The starting design was an antibody Fv that had no reliably modelled position on its target, the Ig-like V-type domain of mouse NFAT activation molecule 1. All structures, and every verdict on whether a change helped, hurt or spared binding, were computed rather than measured.

Target sequence: LPIMVSLANTDVFFSCRIEDFTRLQRDLPVKLFHTDIHGRRRWEKQINCQHRPGMENHTRDCMVKLSQANTSATGIYYFIVEGEETYQSDGVVILVR

Starting design: VH: QVQLQESGPGLVKPSETLSLTCTVSGFFVLIADLHWVRQAPGKGLEWLGVIDYNEKTYYNTPFTSRLTISVDTSKNQFSLKLSSVTAADTAVYYCARRQFGRSDHWGQGTLVTVSS VL: EIVLTQSPDFQSVTPKEKVTITCRASQSVRTALHWYQQKPDQSPKLLIKHASTLESGIPSRFSGSGSGTDFTLTINSLEAEDAATYYCQQRYSKRATFGQGTKLEIK

This is the structural model for those sequences.
């Protein structure tokens, strides 16, 4: 898992590229999950991702900004798309100190 | 890097419970769908079941009464228990992480023999 | 249960020939059909995902096609290292299933 360290009260950015293998999947929402360092869920939310312009590939780029993150933002972040098959990212560990 | 490693006894007596653990590194167990697959000697791959990122389990139909898949987040492990085993359950058992749009990751497999 | 039936069960092939393996599903799996290669004493290796998308690092001589119920894995210009058993797997359902396998040997 990649690990990012950030100072409290700063903006944190991370991203993921998702392959959308069907038209139906390319329109399905992407969920962002936040867990503690032990993998227990804190929250989830739907996010918007951008389709790559001018590409025939079925991909979306997801960029996340955590505005003015405090220590409660520490944990693991991963992306889920639930379609014909479920997409799951490897995850990014964010440590806010 | 993602790694999965099966562990458990290589010999189990008939009618007892086969118990295996998959220890994972490079990811946390509750952020992926985690699978068990087996292969009897000289036979094809047989999917056994999955525990998904929501801790929901789905089992191959013949195994629904005998199979339990669970996760232990404190040890970053997930496990398989197969009750009431017979010689037909002799196989190499693989744990795997399946990920849409990316490569699967598989353990090396562990042979379990069911014999008196 | 979604049953996958592969054909042939076994094929002895000459290097540089084209090889075709088929997989038929008992009901539509749309494009959620994947192909694996397994060599003796090794874990299965993903070759083709979502019917036709080549996995990273897999040689371009491998290709896949199909949707719904009928799927094909093609090896254009077989190489000796391609001797292996090939499996299709559907992931349309959370209860995935594998085909019975197709063993390729080199003449």
């Amino acid at each position: 898992l990649p690990i990012m360290v950030s100072l409290a009260n700063t903006d944190v950015f991370f991203s993921c590229r998702i392959e959308d293998f069907t038209r139906l999947q390319r329109d399905l929402p992407v969920k962002l999950f936040h867990t503690d360092i032990h993998g227990r869920r804190r929250w989830e939310k739907q996010i918007n991702c951008q389709h790559r312009p001018g590409m025939e590939n079925h991909t979306r780029d997801c960029m996340v900004k955590l505005s003015q993150a405090n220590t409660s933002a520490t944990g693991i972040y991963y992306f889920i798309v639930e379609g014909e098959e479920t997409y799951q990212s490897d995850g990014v560990v964010i440590l806010v100190r | 890097q993602v790694q999965l490693q099966e562990s458990g006894p290589g010999l189990v007596k008939p009618s007892e419970t086969l118990s295996l653990t998959c220890t994972v590194s490079g990811f946390f167990v509750l952020i992926a769908d985690l699978h068990w697959v087996r292969q009897a000697p000289g036979k094809g791959l047989e999917w056994l079941g999955v525990i998904d990122y929501n801790e929901k389990t789905y089992y191959n139909t013949p195994f629904t009464s005998r199979l339990t898949i669970s996760v232990d987040t404190s040890k970053n492990q997930f496990s398989l228990k197969l009750s009431s085993v017979t010689a037909a359950d002799t196989a190499v058992y693989y744990c795997a992480r399946r990920q849409f749009g990316r490569s699967d990751h598989w353990g090396q497999g562990t042979l379990v023999t069911v014999s008196s | 249960e979604i049953v996958l039936t592969q054909s042939p069960d076994f094929q002895s092939v000459t290097p540089k020939e084209k090889v075709t393996i088929t997989c038929r599903a008992s009901q539509s799996v749309r494009t959620a059909l994947h192909w694996y290669q397994q060599k003796p004493d090794q874990s299965p290796k993903l070759l083709i995902k979502h019917a036709s998308t080549l996995e990273s690092g897999i040689p371009s001589r491998f290709s896949g096609s199909g949707s719904g119920t009928d799927f094909t894995l093609t090896i254009n210009s077989l190489e000796a290292e391609d001797a292996a058993t090939y499996y299709c797997q559907q992931r349309y359902s959370k209860r995935a299933t594998f085909g019975q396998g197709t063993k390729l040997e080199i003449k």

Residues are numbered sequentially along each chain. Those marked VH or VL belong to the binder, and all others to the target.

## VH p.Leu30Trp

The first variant replaced VH Leu30 in CDR-H1, whose contacts could not be assigned, with tryptophan. Predicted affinity was much higher, and this became the running best. The indole hydrogen-bonded to Thr35 and lay against Ile37, His38, Gly39 and Ile76, suggesting that a broad aromatic face anchored the loop.

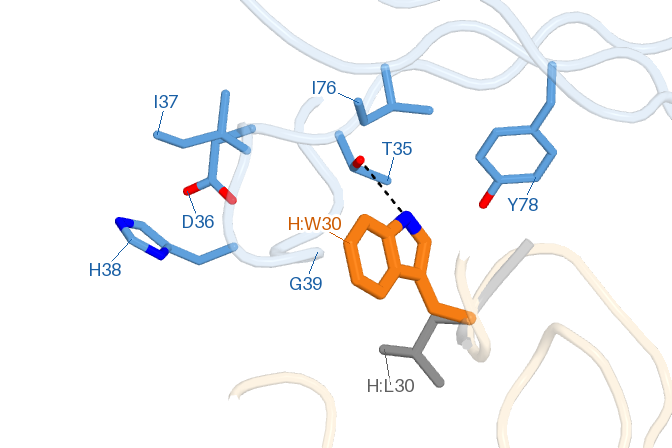
VH p.Leu30Trp near Thr35, His38 and Ile76, with the old side chain gray, the new one orange and target residues blue. Dashes in these pictures mark polar contacts in a single prediction; a bond that most other predictions lack is treated as absent in the text.

## VL p.Arg91Lys

Lysine replaced VL Arg91, a CDR-L3 residue salt-bridged to Glu85. The change was predicted to be neutral and was not kept. Lysine still rested against Glu85 without the bridge, so a long, positive side chain may have been sufficient.

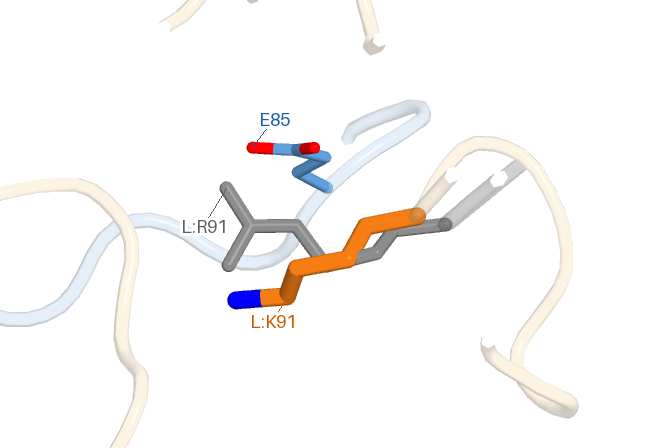
VL p.Arg91Lys beside Glu85.

## VH p.Gln99Leu

In CDR-H3, VH Gln99 hydrogen-bonded to Asp90 and the backbone of Gln88. Changing it to leucine was predicted to be strongly deleterious. The Fv could no longer be placed reliably, plausibly because a hydrocarbon side chain could not satisfy these polar partners.

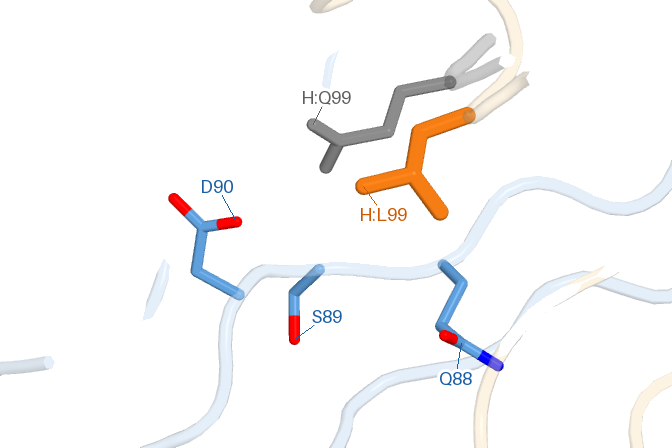
VH p.Gln99Leu with Gln88, Ser89 and Asp90.

## VH p.Phe28Arg

VH Phe28 in CDR-H1 covered a hydrophobic patch formed by Leu1, Ile76 and Val93. With arginine in its place, predicted affinity was far lower than for the running best. Arginine only grazed Leu1 and Ile76, and its charge probably suited this nonpolar surface poorly.

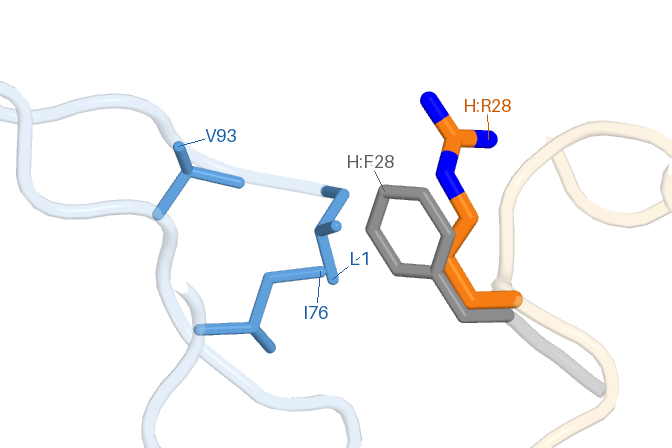
VH p.Phe28Arg with Leu1, Ile76 and Val93.

## VH p.Ile31Lys

Lysine was substituted for VH Ile31, which sat in CDR-H1 against Tyr78 and Asp90. Predicted affinity fell sharply, and no dependable binding geometry emerged. Despite the nearby aspartate, the site seemed to favor compact nonpolar packing over a flexible, charged chain.

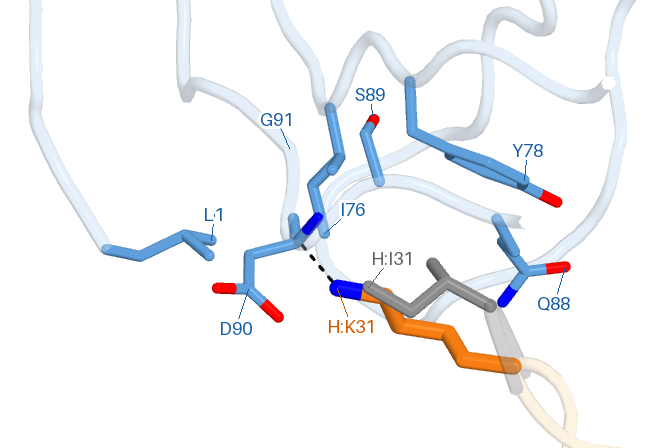
VH p.Ile31Lys with Tyr78, Asp90 and neighboring target residues.

## VH p.Ile31Leu

The same isoleucine, in contact with Tyr78 and Asp90, was next changed to its isomer leucine. This was predicted to be deleterious. Leucine met Ile76 and Tyr78 and made a backbone hydrogen bond to Gln88, but left Asp90, while VH Phe28 lost Val93 and VH Trp30 lost its bond to Thr35. Isoleucine's branching may have kept the whole loop seated.

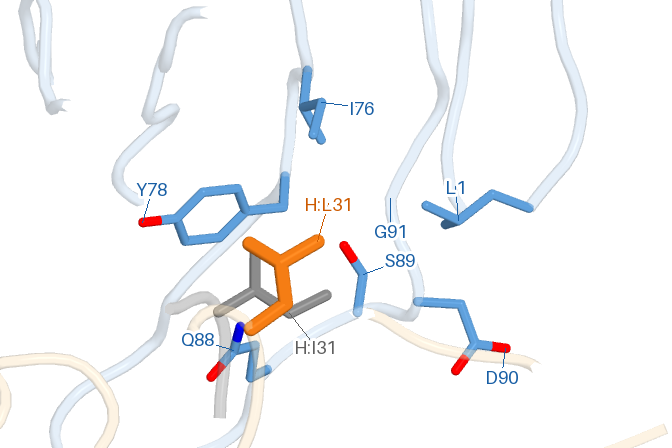
VH p.Ile31Leu near Ile76, Tyr78, Gln88 and Asp90.

## VL p.Arg30Tyr

Tyrosine replaced VL Arg30 in CDR-L1, the salt-bridge partner of Glu84. The variant had much lower predicted affinity. Tyrosine found no lasting contact, and VH Phe28 moved from Leu1 and Val93 to His38 and Gly39. A bulky ring here may have disturbed how the entire Fv sat.

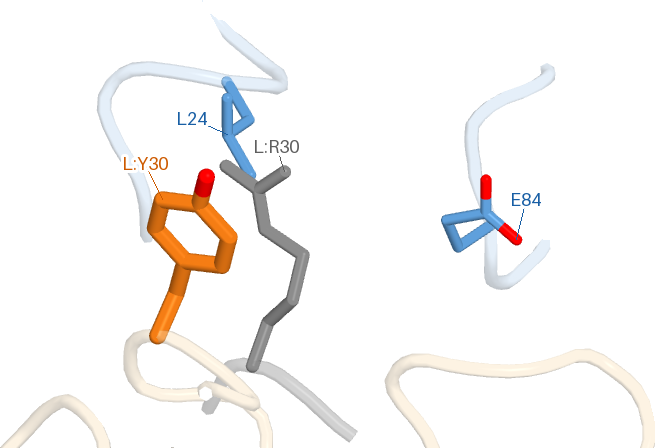
VL p.Arg30Tyr with Leu24 and Glu84.

## VH p.Asp33His

VH Asp33 in CDR-H1 held Gln88 through backbone and side-chain hydrogen bonds. Histidine at this position lowered predicted affinity. It leaned on Thr86 instead, and VH Ile31 lost contact with Asp90. The smaller aspartate likely fitted the hydrogen-bonding geometry around Gln88 better.

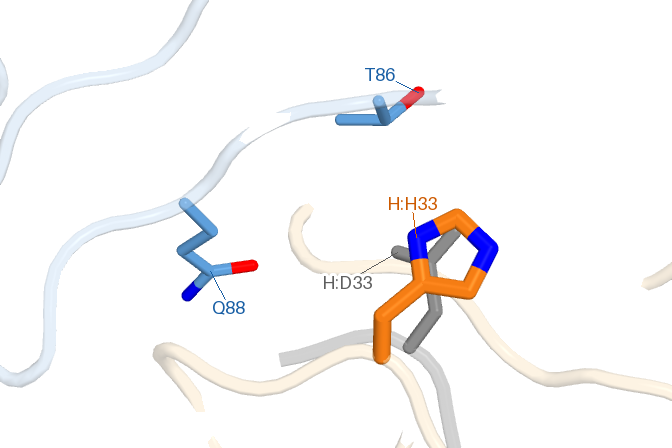
VH p.Asp33His with Thr86 and Gln88.

## VH p.Arg102Lys

VH Arg102, which formed a salt bridge from CDR-H3 to Asp90, became lysine. Predicted affinity was essentially unchanged, and the running best stood. Lysine merely brushed Tyr87, while VL Lys49 gained contact with Phe21. The bridge appeared either dispensable or compensated.

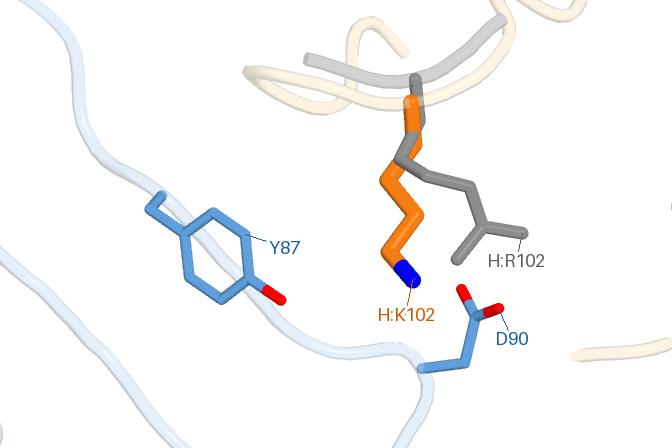
VH p.Arg102Lys with Tyr87 and Asp90.

## VL p.Thr31Lys

VL Thr31 in CDR-L1 made only glancing contact with Thr22. A change to lysine was predicted to be neutral and was not retained. The new side chain had no consistent partner, as expected of a peripheral position, and the bridge from VL Arg91 to Glu85 disappeared without evident cost.

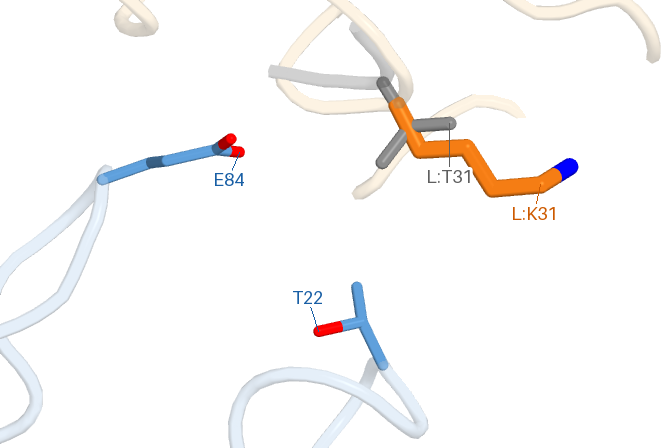
VL p.Thr31Lys with Thr22 and Glu84.

## VL p.Arg30Asp

Aspartate reversed the charge of VL Arg30, which had paired with Glu84. The change was predicted to be deleterious. Aspartate made no stable contact, VH Phe28 again slid toward His38 and Gly39, and VH Trp30 exchanged its bond to Thr35 for one to the Gly39 backbone. Repulsion from Glu84 could have driven this shift.

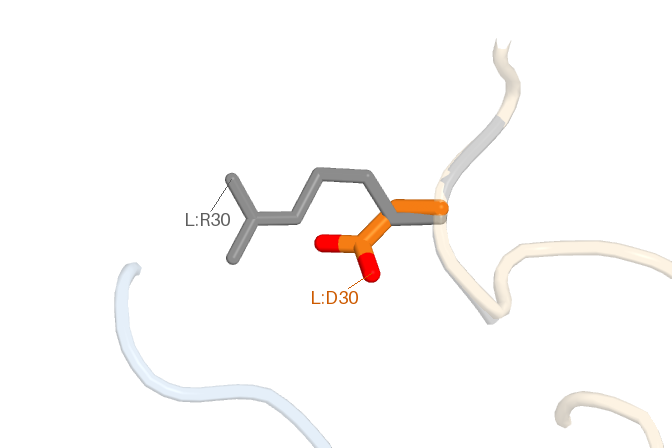
VL p.Arg30Asp, with the old binder overlaid on the new pose.

## VL p.Tyr92Lys

In CDR-L3, VL Tyr92 lay against Glu84 and was replaced by lysine. Predicted affinity was higher, making this variant, which also carried VH p.Leu30Trp, the running best. Lysine had no persistent partner, so contacts did not explain the gain, although added positive charge near Glu84 and Glu85 may have helped.

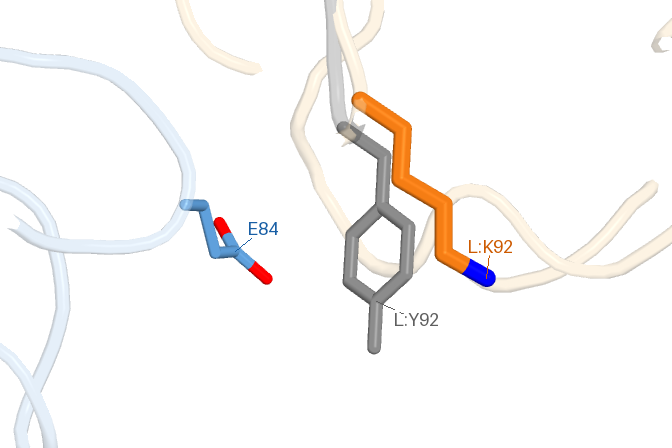
VL p.Tyr92Lys with Glu84.

## VL p.Arg30Gly

In the new running best, VL Arg30 touched Leu24 as well as bridging to Glu84. Reducing it to glycine was predicted to be neutral, and arginine stayed. Glycine scarcely reached Glu84, so the bridge was not essential in this background. The tyrosine and aspartate penalties may therefore have reflected what those residues introduced, though the added VL Lys92 complicated the comparison.

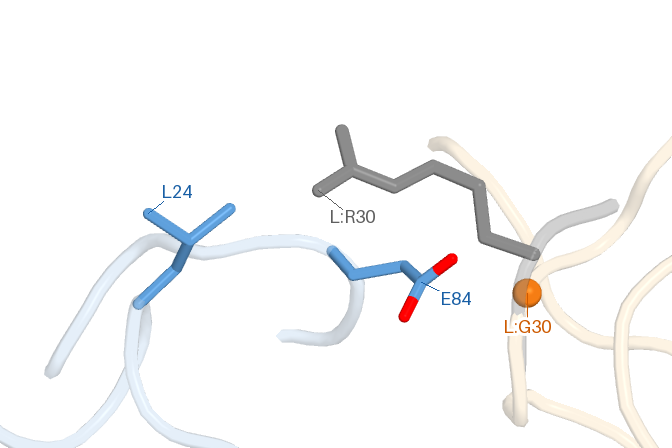
VL p.Arg30Gly with Leu24 and Glu84.

## VL p.Arg91Tyr

Tyrosine took the place of VL Arg91, still salt-bridged to Glu85. Predicted affinity dropped below that of the running best. Tyrosine contacted and hydrogen-bonded to Glu85, but VL His34 lost its own bond to that residue. Since lysine had been tolerated, the position appeared to prefer a flexible cation to a neutral ring.

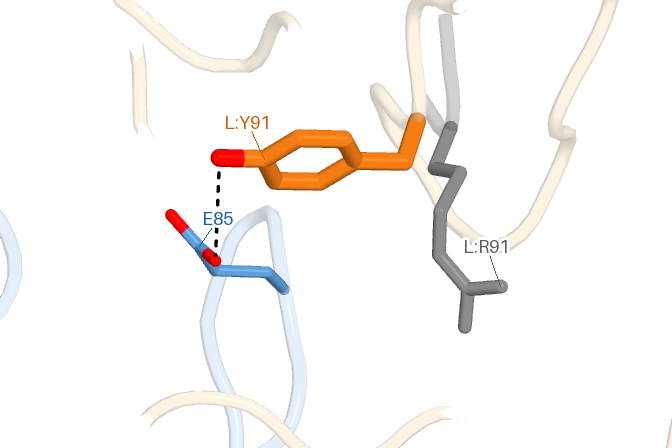
VL p.Arg91Tyr beside Glu85.

## VH p.Arg98Phe

VH Arg98 in CDR-H3, only marginally in contact with Glu85 and Gln88, was changed to phenylalanine. This was predicted to be beneficial and was carried into the running best. The ring itself only skimmed Gln88, but VH Arg97 gained a hydrogen bond to Gln88, framework VH Thr73 gained one to the His38 backbone, and VH Phe100 reached Asp20. VH Gln99 lost its bond to Asp90. The benefit was probably indirect, arising through loop shape.

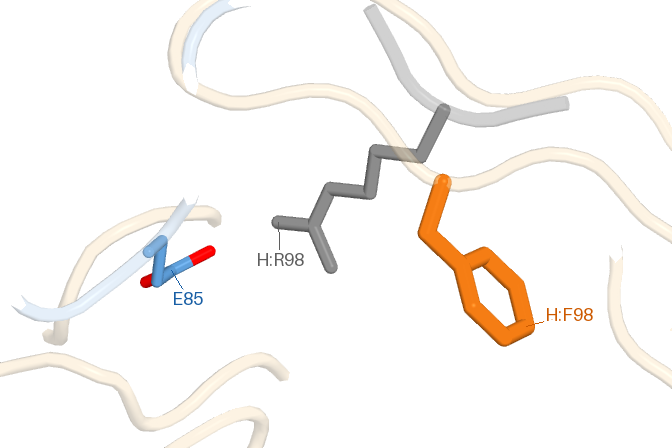
VH p.Arg98Phe with Glu85.

## VH p.Trp30Phe

Phenylalanine replaced VH Trp30, which now bonded to Thr35 and lay across His38, Gly39, Ile76 and Tyr78. Predicted affinity held level, and tryptophan was retained. The smaller ring contacted Thr35, Gly39, Ile76 and Tyr78 without the hydrogen bond, implying that aromatic packing was the main requirement.

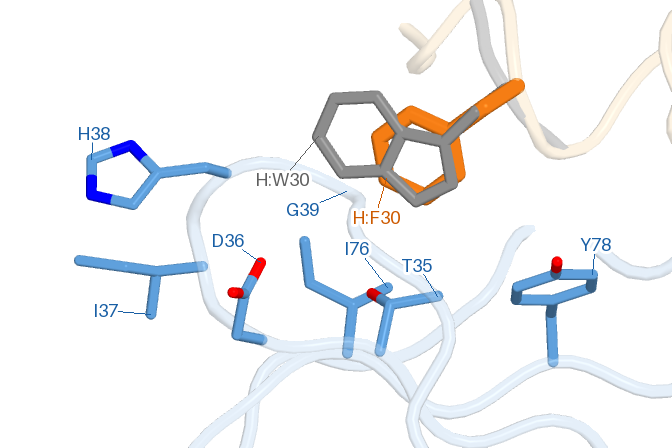
VH p.Trp30Phe near Thr35, Gly39, Ile76 and Tyr78.

## VH p.Phe100Glu

VH Phe100 in CDR-H3 touched Asp20, Gln25, Glu85 and Tyr87, and paired backbone to backbone with Thr86. Glutamate here was predicted to be neutral and was not adopted. It preserved the Thr86 pairing and Glu85 contact and hydrogen-bonded to Gln25. The backbone interaction may have mattered more than the ring.

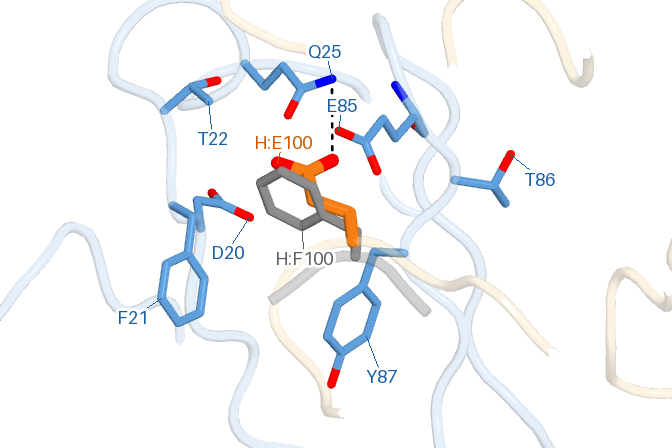
VH p.Phe100Glu near Asp20, Gln25, Glu85, Thr86 and Tyr87.

## VH p.Gly101Lys

Lysine was introduced at VH Gly101, a CDR-H3 residue just within reach of Phe21. The variant's predicted affinity was lower. Lysine settled against Phe21, but VH Asp33 and VH Gln99 each lost a hydrogen bond to Gln88, and VH Ile31 left Asp90. Making room for a side chain probably displaced these central contacts.

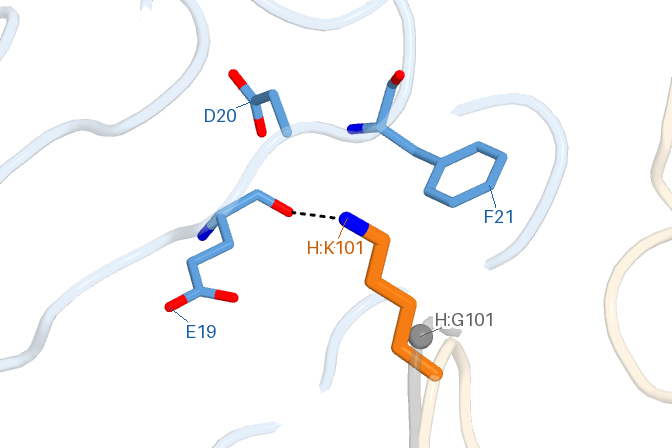
VH p.Gly101Lys with Glu19, Asp20 and Phe21.

## The best design and the target's preferences

The best design overall combined VH p.Leu30Trp, VH p.Arg98Phe and VL p.Tyr92Lys. Its interface was modelled with confidence, and its predicted affinity was far higher than that of the starting design.

Final design: VH: QVQLQESGPGLVKPSETLSLTCTVSGFFVWIADLHWVRQAPGKGLEWLGVIDYNEKTYYNTPFTSRLTISVDTSKNQFSLKLSSVTAADTAVYYCARFQFGRSDHWGQGTLVTVSS VL: EIVLTQSPDFQSVTPKEKVTITCRASQSVRTALHWYQQKPDQSPKLLIKHASTLESGIPSRFSGSGSGTDFTLTINSLEAEDAATYYCQQRKSKRATFGQGTKLEIK

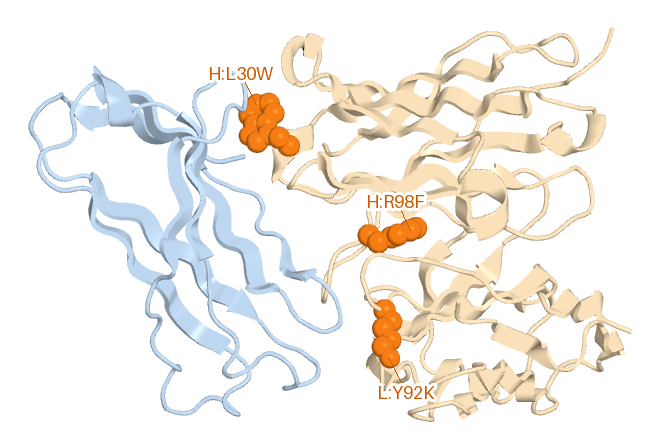
The final complex, with the target pale blue, the binder pale orange and side chains that differ from the start as orange spheres.

The predictions favored a nonpolar CDR-H1 over the surface around Ile76 and Tyr78, with phenylalanine at VH 28, an aromatic ring at VH 30 and isoleucine at VH 31. Beside it, they favored hydrogen bonds from VH Asp33 and VH Gln99 to Gln88, supported by phenylalanine at VH 98 and glycine at VH 101. Near the acidic Glu84 and Glu85, positive side chains were preferred at VL 91 and VL 92. VH Tyr53 and VL Lys94 also engaged Glu82, but were never varied.

Some latitude existed at VH 100, VH 102 and VL 31. The predictions argued against positive charge on the hydrophobic patch, replacement of the polar side chains at VH 33 and VH 99, bulk at VH 101, tyrosine at VL 91, and tyrosine or aspartate at VL 30.